The target is an anti-sigma-factor antagonist from Burkholderiales: MAVTVERDSSGLCRIHVIGEMTIYTALELKGELLTPMAQGDAIEINLAAVSEIDAAGLQLLVLAKTEAQAQNKTLSLTDHSPAVLNMLELCDLEGFFGDTVLIHATE

The starting binder is a nanobody (VHH): EVQLQASGGGLVQAGGSLRLSCAASRSISSDLFSGWYRQAPGKQRELVASILNSGTTIYPDSVKGRFAISRDNAENTVYLQMNSLKPEDTAVYYCNTVDSDFNDFWGQGTQVTVSS

Folding the sequences together gives this model.
């Protein structure tokens, strides 16, 4: 599991999550996500390289969105991997994050 | 910390129903999620139901439509209603809860045995 952080001059914070978002990695991920969020006005979490996600990983994304909203910041999820798409669809949570999610299983 | 007490298991005939209870020693209303897992002899532990702090529920296909997880915050208790039980559901059932710091707490198992 790895996290990379990029910031641009407009204040956008891009966070790339690589690997597993599971109960085994969630505590480290919480720190890796919430720390850079404190310094930006807009947050983008790129999920293209997420290989596995469970309920702990999902709740971490919910926590991040909730924290951003509480601080009047925007947070979006981008480039959802197949694992992430499946979990969001299973939980009927696509609307909660406010992102446009394409359901590839329907073509 | 938290102590979880799982109960409600037993012997039941195929097609029958059981309701498992998981009583927590503290409030679990702010925990991130709680769930039920099962483990049959010689197999890995597998998820059977999870309930998120939002109330959203998660089920694998093997139990979807037959099992229902619920939470009673006033009683600090998570329930698993198991209907249309099959011999394949025979296992030790464990509950867990995960707090806001992602600490994972497990109850002792309760045996469910489904006879044909």
């Amino acid at each position: 599991m790895a996290v990379t952080v990029e910031r641009d001059s407009s204040g956008l914070c891009r966070i790339h999550v690589i690997g597993e978002m599971t109960i085994y990695t969630a505590l480290e991920l919480k720190g890796e996500l919430l720390t850079p969020m404190a310094q930006g006005d807009a947050i983008e979490i790129n999920l293209a390289a997420v290989s596995e996600i469970d309920a702990a990983g999902l709740q971490l994304l919910v926590l991040a969105k909730t924290e951003a909203q509480a601080q009047n910041k925007t947070l979006s999820l981008t480039d959802h991997s197949p694992a992430v798409l499946n979990m969001l669809e299973l939980c009927d949570l696509e609307g909660f994050f406010g992102d446009t999610v394409l359901i590839h299983a329907t073509e | 910390e938290v102590q979880l007490q799982a109960s409600g298991g037993g012997l039941v005939q195929a097609g029958g129903s059981l309701r498992l209870s998981c009583a927590a020693s503290r409030s679990i209303s702010s925990d991130l999620f709680s769930g039920w897992y099962r483990q049959a002899p010689g197999k890995q532990r597998e998820l059977v139901a999870s309930i998120l702090n939002s109330g959203t529920t998660i089920y694998p296909d093997s139990v979807k439509g037959r099992f229902a997880i619920s939470r009673d915050n006033a009683e600090n208790t998570v329930y698993l209603q198991m209907n249309s039980l099959k011999p394949e559901d025979t296992a030790v059932y464990y509950c867990n809860t995960v707090d806001s710091d992602f600490n994972d707490f497990w109850g002792q198992g309760t045996q469910v045995t489904v006879s044909s």

The site is mostly helical, with nonpolar target residues such as Leu27, Ala55, Leu58, Met87 and Leu90 alongside polar Lys30 and Gln59. Target loops contribute Ile23, Cys91 and Asp92. Numbering runs sequentially along each chain, without an antibody scheme. All structures and outcomes are computed rather than measured, with each substitution's effect inferred from a predicted interface.

The starting design has no reliable pose, so its contacts are unknown. If I change aspartate 101 to phenylalanine in CDR3, does predicted binding go down?

Result: Yes, it drops. The pose remains uncertain, leaving no contacts to explain why.

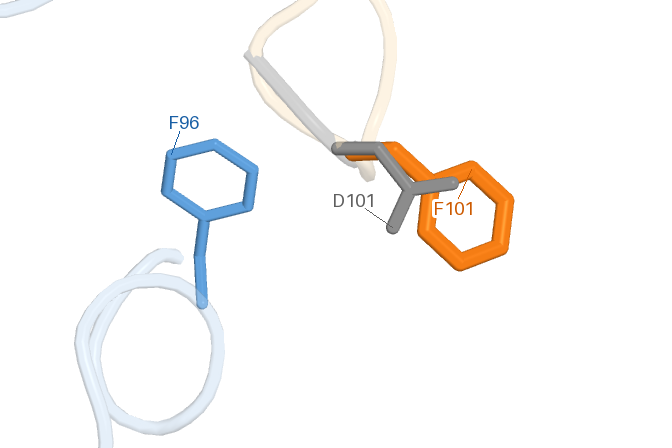
Aspartate 101 (gray, overlaid on the new pose) to phenylalanine (orange), with target Phe96 (blue). Only one of the repeated predictions is pictured each time, with dashes for its possible hydrogen bonds; the discussion ignores those that don't recur across predictions.

How does predicted affinity respond to changing valine 98 to phenylalanine, also in CDR3?

Result: It falls. This candidate cannot be placed reliably either, and the starting design stays.

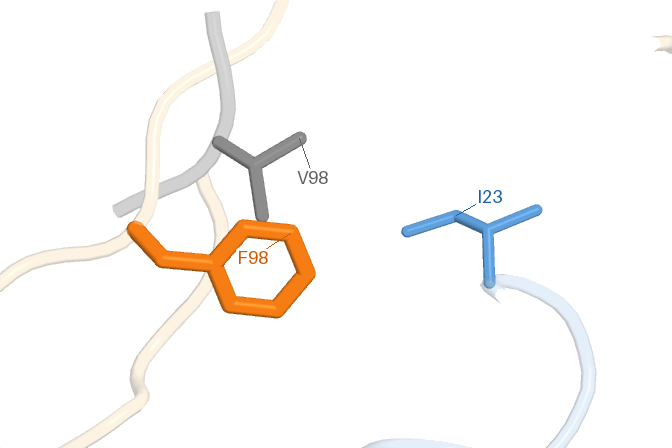
Valine 98 to phenylalanine, with target Ile23.

Does changing phenylalanine 33 to isoleucine in CDR1 give a tighter or looser predicted binder?

Result: Looser. Again there is no dependable pose to interpret, and the substitution is dropped.

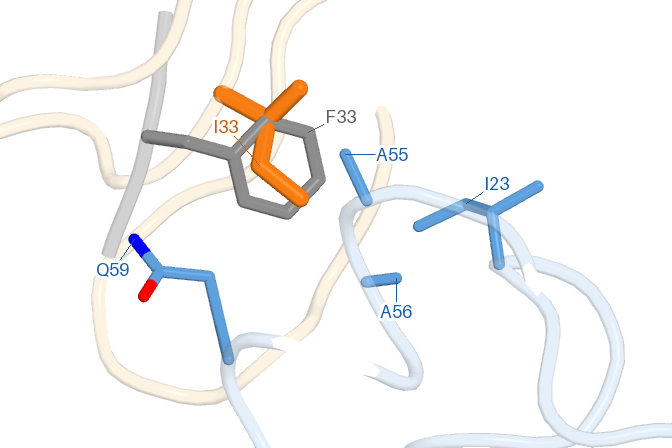
Phenylalanine 33 to isoleucine, with target Ile23, Ala55, Ala56 and Gln59.

If I change serine 100 to glutamate and aspartate 104 to glutamate, both in CDR3, does predicted binding go down?

Result: No, it goes up, and both are carried forward. A credible pose emerges, with Glu104 against target Ile23 and Glu100 making no lasting contact. Glutamate's extra methylene may help position 104 reach that nonpolar residue, but neither substitution is tested alone.

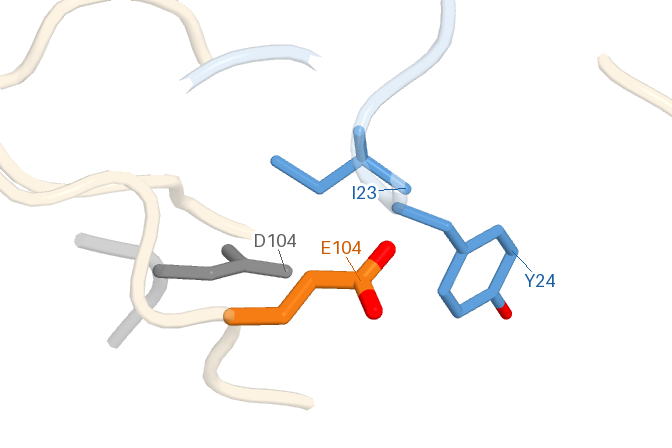
Aspartate 104 to glutamate, with target Ile23 and Tyr24.

In CDR3, Phe102 nestles among target Ile23, Ala26, Leu27 and Ala56. What happens to predicted affinity on changing phenylalanine 102 to threonine?

Result: It falls sharply, and the pose becomes uncertain. Small, polar threonine probably cannot cover this hydrophobic patch, and Phe102 stays.

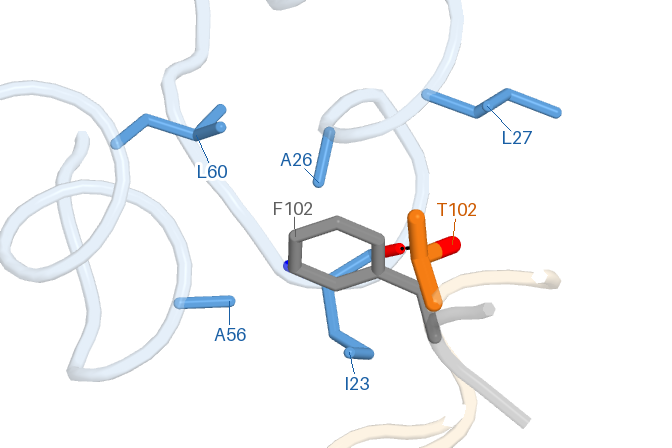
Phenylalanine 102 to threonine, with target Ile23, Ala26, Leu27 and Ala56.

CDR2's Ile58 rests on target Ala55, Leu58 and Met87, while CDR3's Asp99 has no consistent partner. Is a candidate changing isoleucine 58 to valine and aspartate 99 to glutamate predicted to be tighter or looser?

Result: Much looser, with no reliable pose, so neither is kept. Valine's missing carbon may weaken the packing, although Glu99 could also be responsible.

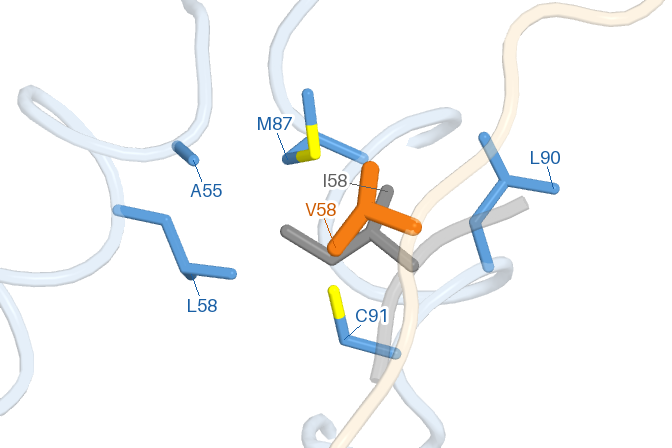
Isoleucine 58 to valine, with target Ala55, Leu58, Met87 and Leu90.

CDR1's Ser29 has no stable contact with the target. If I pair serine 29 to isoleucine with the same isoleucine 58 to valine, does predicted binding go down?

Result: Yes, steeply, and the pose is again unresolved. Both discarded pairs share Val58, which suggests, without isolating it, that this patch needs isoleucine's bulk.

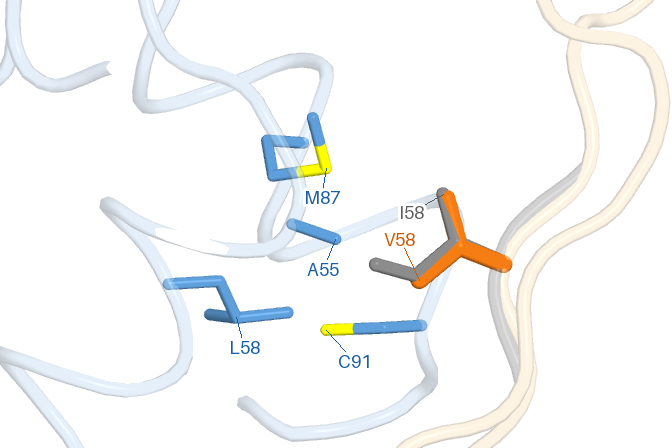
Isoleucine 58 to valine, overlaid on the earlier pose, with target Ala55, Leu58 and Met87.

How does predicted affinity respond to changing phenylalanine 102 to leucine, replacing the ring beside target Ile23, Ala26, Leu27 and Ala56?

Result: It falls a long way, and the candidate has no dependable pose. Hydrophobicity alone seems insufficient here, so the ring's size or flatness may matter.

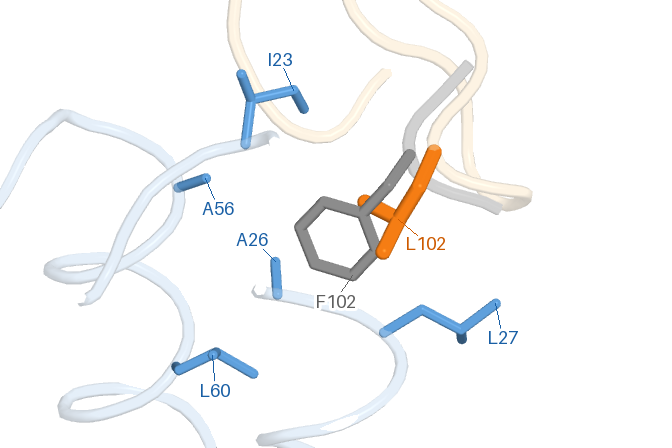
Phenylalanine 102 to leucine, overlaid on the earlier pose, with target Ile23, Leu27 and Leu60.

CDR2's Leu52 lies against target Leu58 and Gln59, and CDR3's Asp101 grazes target Leu27. Does changing leucine 52 to glutamine and aspartate 101 to glycine tighten or loosen predicted binding?

Result: Neither; it roughly matches the best design so far, which stays. Gln52 hydrogen-bonds to the backbone of target Gln59 and meets target Val62 and Leu63, while Gly101 still grazes Leu27. Elsewhere the binder gains contacts with target Ala55 and Cys91. These gains may merely offset the loss of leucine's packing.

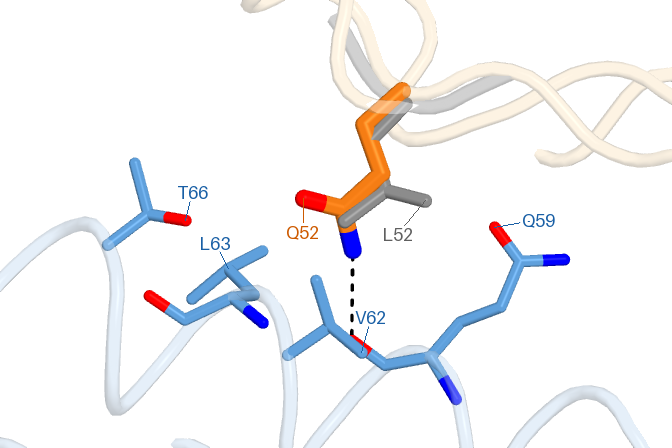
Leucine 52 to glutamine, shown in the new pose, with target Gln59, Val62 and Leu63.

CDR2's Thr56 touches target Leu93. If I change threonine 56 to arginine, does predicted binding go down?

Result: No, it goes up, and Arg56 is kept. It retains Leu93, forms a salt bridge with target Asp92 and hydrogen-bonds to the backbones of target Cys91 and Asp92. Binder Leu32 gains a backbone hydrogen bond to target Gln59, and binder Ile58 reaches Cys91. A larger side chain may engage this loop better, though which contact matters is unclear.

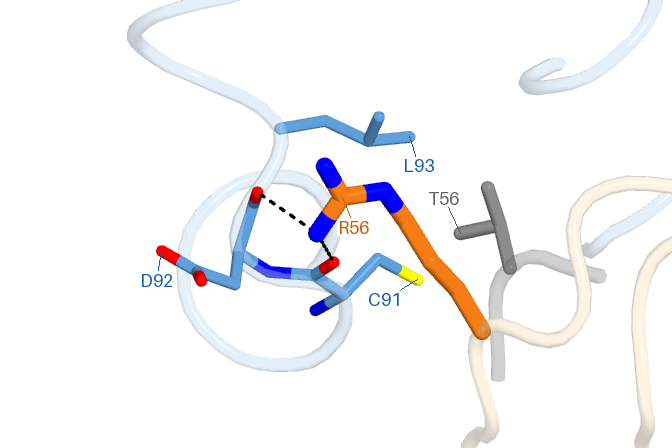
Threonine 56 to arginine, with target Cys91, Asp92 and Leu93.

CDR2's Tyr59 only brushes target Leu90. What does changing tyrosine 59 to valine do to predicted affinity?

Result: It rises, and Val59 is carried forward. Valine's contact with Leu90 is just as marginal, so the contacts do not explain the gain.

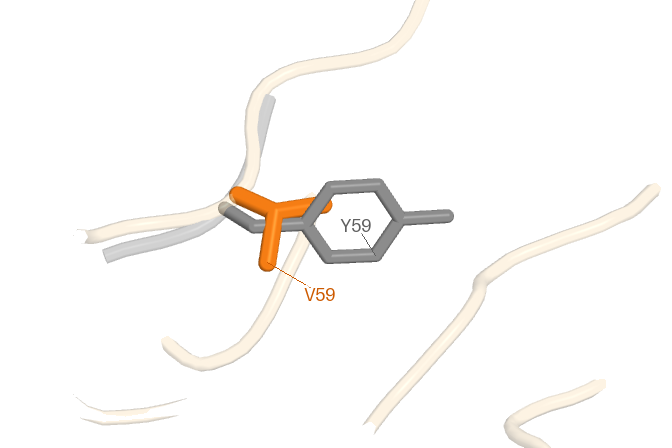
Tyrosine 59 to valine, with no target residue near enough to draw.

Binder Leu52 now contacts target Gln59, and binder Val98 contacts target Ile23. Is a candidate changing leucine 52 to phenylalanine and valine 98 to phenylalanine predicted to be tighter or looser?

Result: Far looser, without a trustworthy pose, and both are dropped. Either ring might crowd the interface; Phe98 was also unfavorable alone in the starting design.

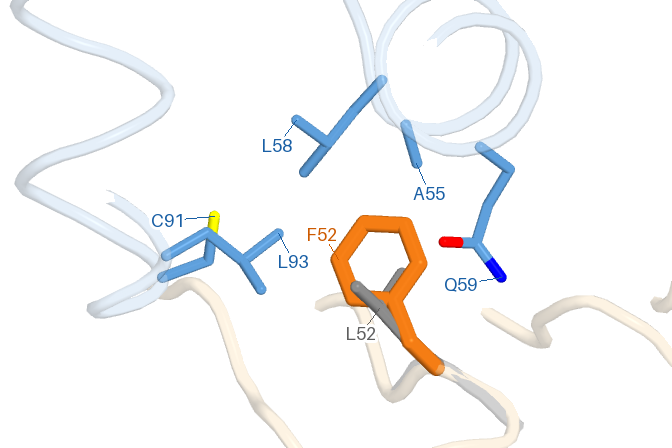
Leucine 52 to phenylalanine, overlaid on the earlier pose, with target Ala55, Leu58 and Gln59.

Binder Arg56 has hydrogen bonds, a salt bridge and packing along target Cys91, Asp92 and Leu93. If I change arginine 56 to isoleucine, does predicted binding go down?

Result: No, it goes up, and Ile56 is adopted. It keeps Leu93 but gives up the polar contacts, and binder Leu32 loses its hydrogen bond. Binder Leu52 and Ile58 now meet target Leu58, with Ile58 also reaching target Leu90. The salt bridge is apparently dispensable, and both improvements at position 56 may reflect better packing nearby.

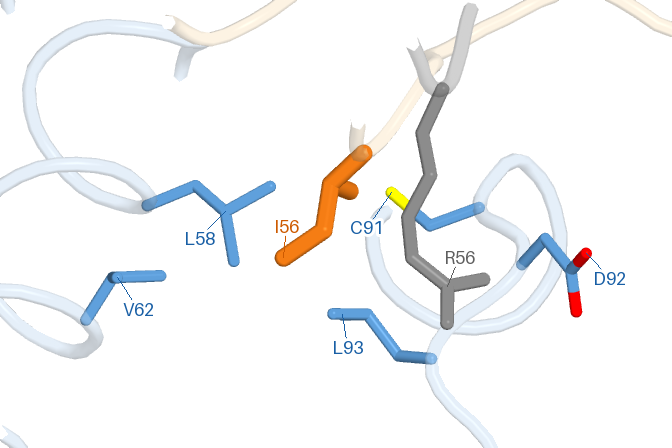
Arginine 56 to isoleucine, with target Leu58, Cys91, Asp92 and Leu93.

Binder Phe102 now contacts target Ile23, Ala26, Leu27, Ala56 and Leu60. How does predicted affinity respond to changing phenylalanine 102 to methionine?

Result: It falls sharply, so Phe102 stays. Methionine loses Ala56 while keeping the other partners. Like threonine and leucine, it probably fills this space less well than a rigid aromatic ring.

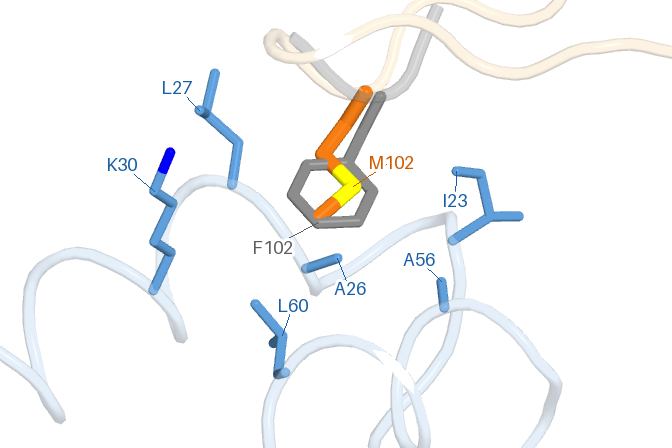
Phenylalanine 102 to methionine, with target Ile23, Leu27, Ala56 and Leu60.

CDR1's Phe33 sits against target Ala55, Ala56 and Gln59. Does changing phenylalanine 33 to leucine give a tighter or looser predicted binder?

Result: Neither; it is about level with the best design so far, and Phe33 remains. Leucine retains only Ala55, suggesting that the ring's other contacts add little. Isoleucine's earlier loss may reflect its different branching or the different background.

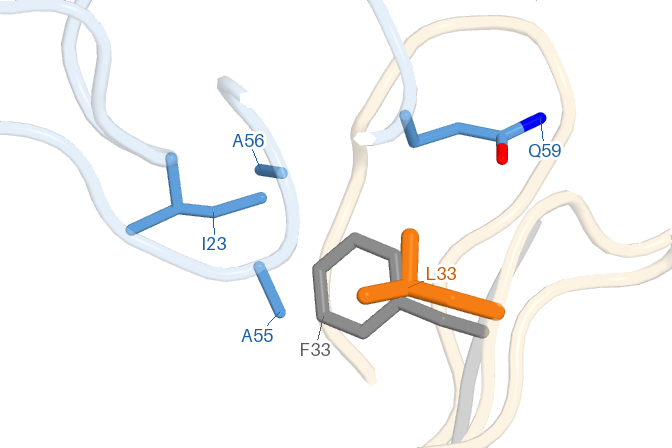
Phenylalanine 33 to leucine, with target Ala55, Ala56 and Gln59.

Binder Leu52 leans on target Leu58 and Gln59. If I change leucine 52 to alanine, does predicted binding go down?

Result: Yes, it drops greatly, and Leu52 stays. Alanine scarcely reaches Gln59, and the pose shifts. Binder Leu32 and Asn53 lose target Gln59, and binder Phe33 loses target Ala55, despite new contacts from binder Leu47, Ser50 and Ile56. A medium-sized side chain, whether leucine or glutamine, may brace this region.

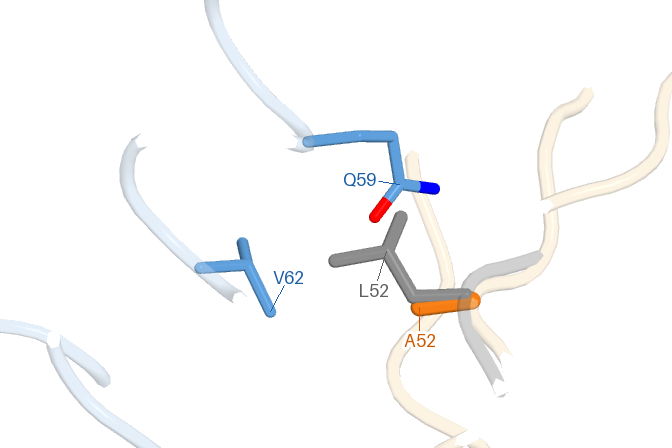
Leucine 52 to alanine, shown in the new pose, with target Gln59 and Val62.

CDR1's Leu32 touches target Gln59, while CDR3's Glu100 has no regular partner. What happens to predicted affinity on changing leucine 32 to alanine and glutamate 100 to glutamine?

Result: It rises, and both are kept. Ala32 still meets Gln59, and Gln100's backbone hydrogen-bonds to target Lys30. Binder Asn53 loses its bond to Gln59, and binder Ile58 leaves target Cys91. CDR3 may settle more favorably, but neither substitution can be credited alone.

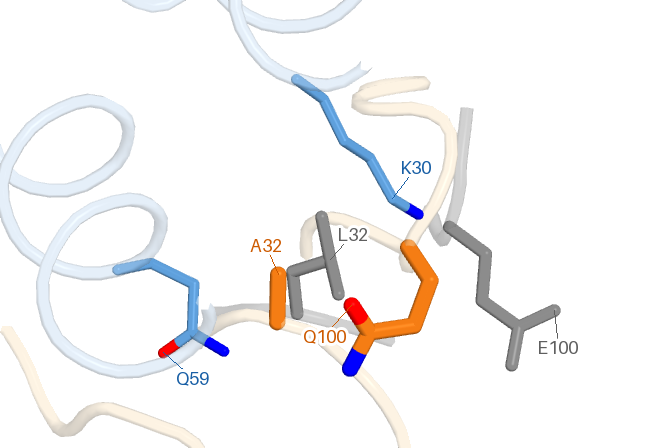
Leucine 32 to alanine and glutamate 100 to glutamine, with target Lys30 and Gln59.

CDR2's Ser50 just skims target Ala55. Is a candidate changing serine 50 to isoleucine predicted to bind more tightly or more loosely?

Result: More loosely, so Ser50 stays. Isoleucine makes fuller contact with Ala55, which does not explain the loss; its bulk may disturb neighboring side chains.

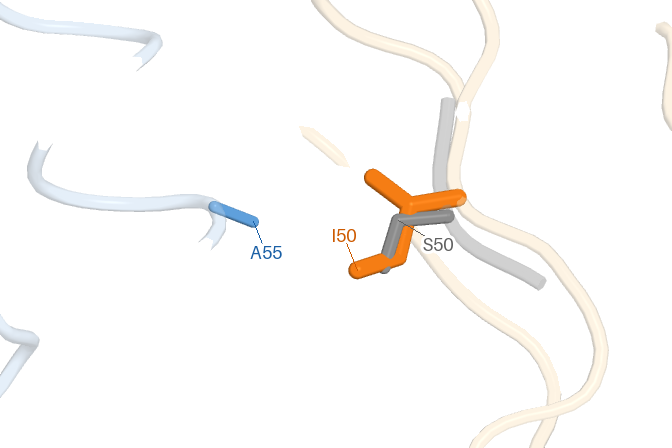
Serine 50 to isoleucine, with target Ala55.

The best design overall carries Ala32, Ile56, Val59, Gln100 and Glu104. Its interface is modelled with confidence, and it is predicted to bind far better than the starting design.

Its sequence is: EVQLQASGGGLVQAGGSLRLSCAASRSISSDAFSGWYRQAPGKQRELVASILNSGITIVPDSVKGRFAISRDNAENTVYLQMNSLKPEDTAVYYCNTVDQDFNEFWGQGTQVTVSS

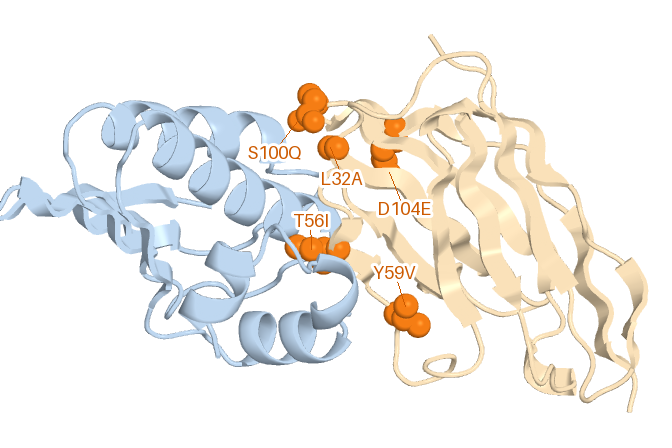
The final complex, with the target pale blue, the binder pale orange and side chains that differ from the start as orange spheres.

Against this target, the predictions favor well-fitted hydrophobic packing. The clearest preference is for phenylalanine at binder position 102, against target Ile23, Ala26, Leu27, Ala56 and Leu60. In CDR2 they favor medium-sized aliphatic side chains: Leu52 on target Leu58 and Gln59, Ile56 on target Cys91 and Phe96 in the final model, and probably Ile58 on target Ala55, Leu58, Met87 and Leu90. Binder position 33 accepts phenylalanine or leucine beside target Ala55.

The modelled hydrogen bonds rely on backbone atoms. Binder Thr57 and Val59 pair backbone to backbone with target Asp92 and Leu90, binder Lys64 bonds to the backbone of target Glu89, and binder Gln100's backbone meets target Lys30. Valine is favored over tyrosine at position 59, while Ala32, Gln100 and Glu104 have support only from paired substitutions.

The predictions argue against replacing the ring at binder position 102, shrinking 52 or probably 58, and adding bulk at 50 or 98. They also caution against choosing a side chain simply because it adds a contact or a salt bridge.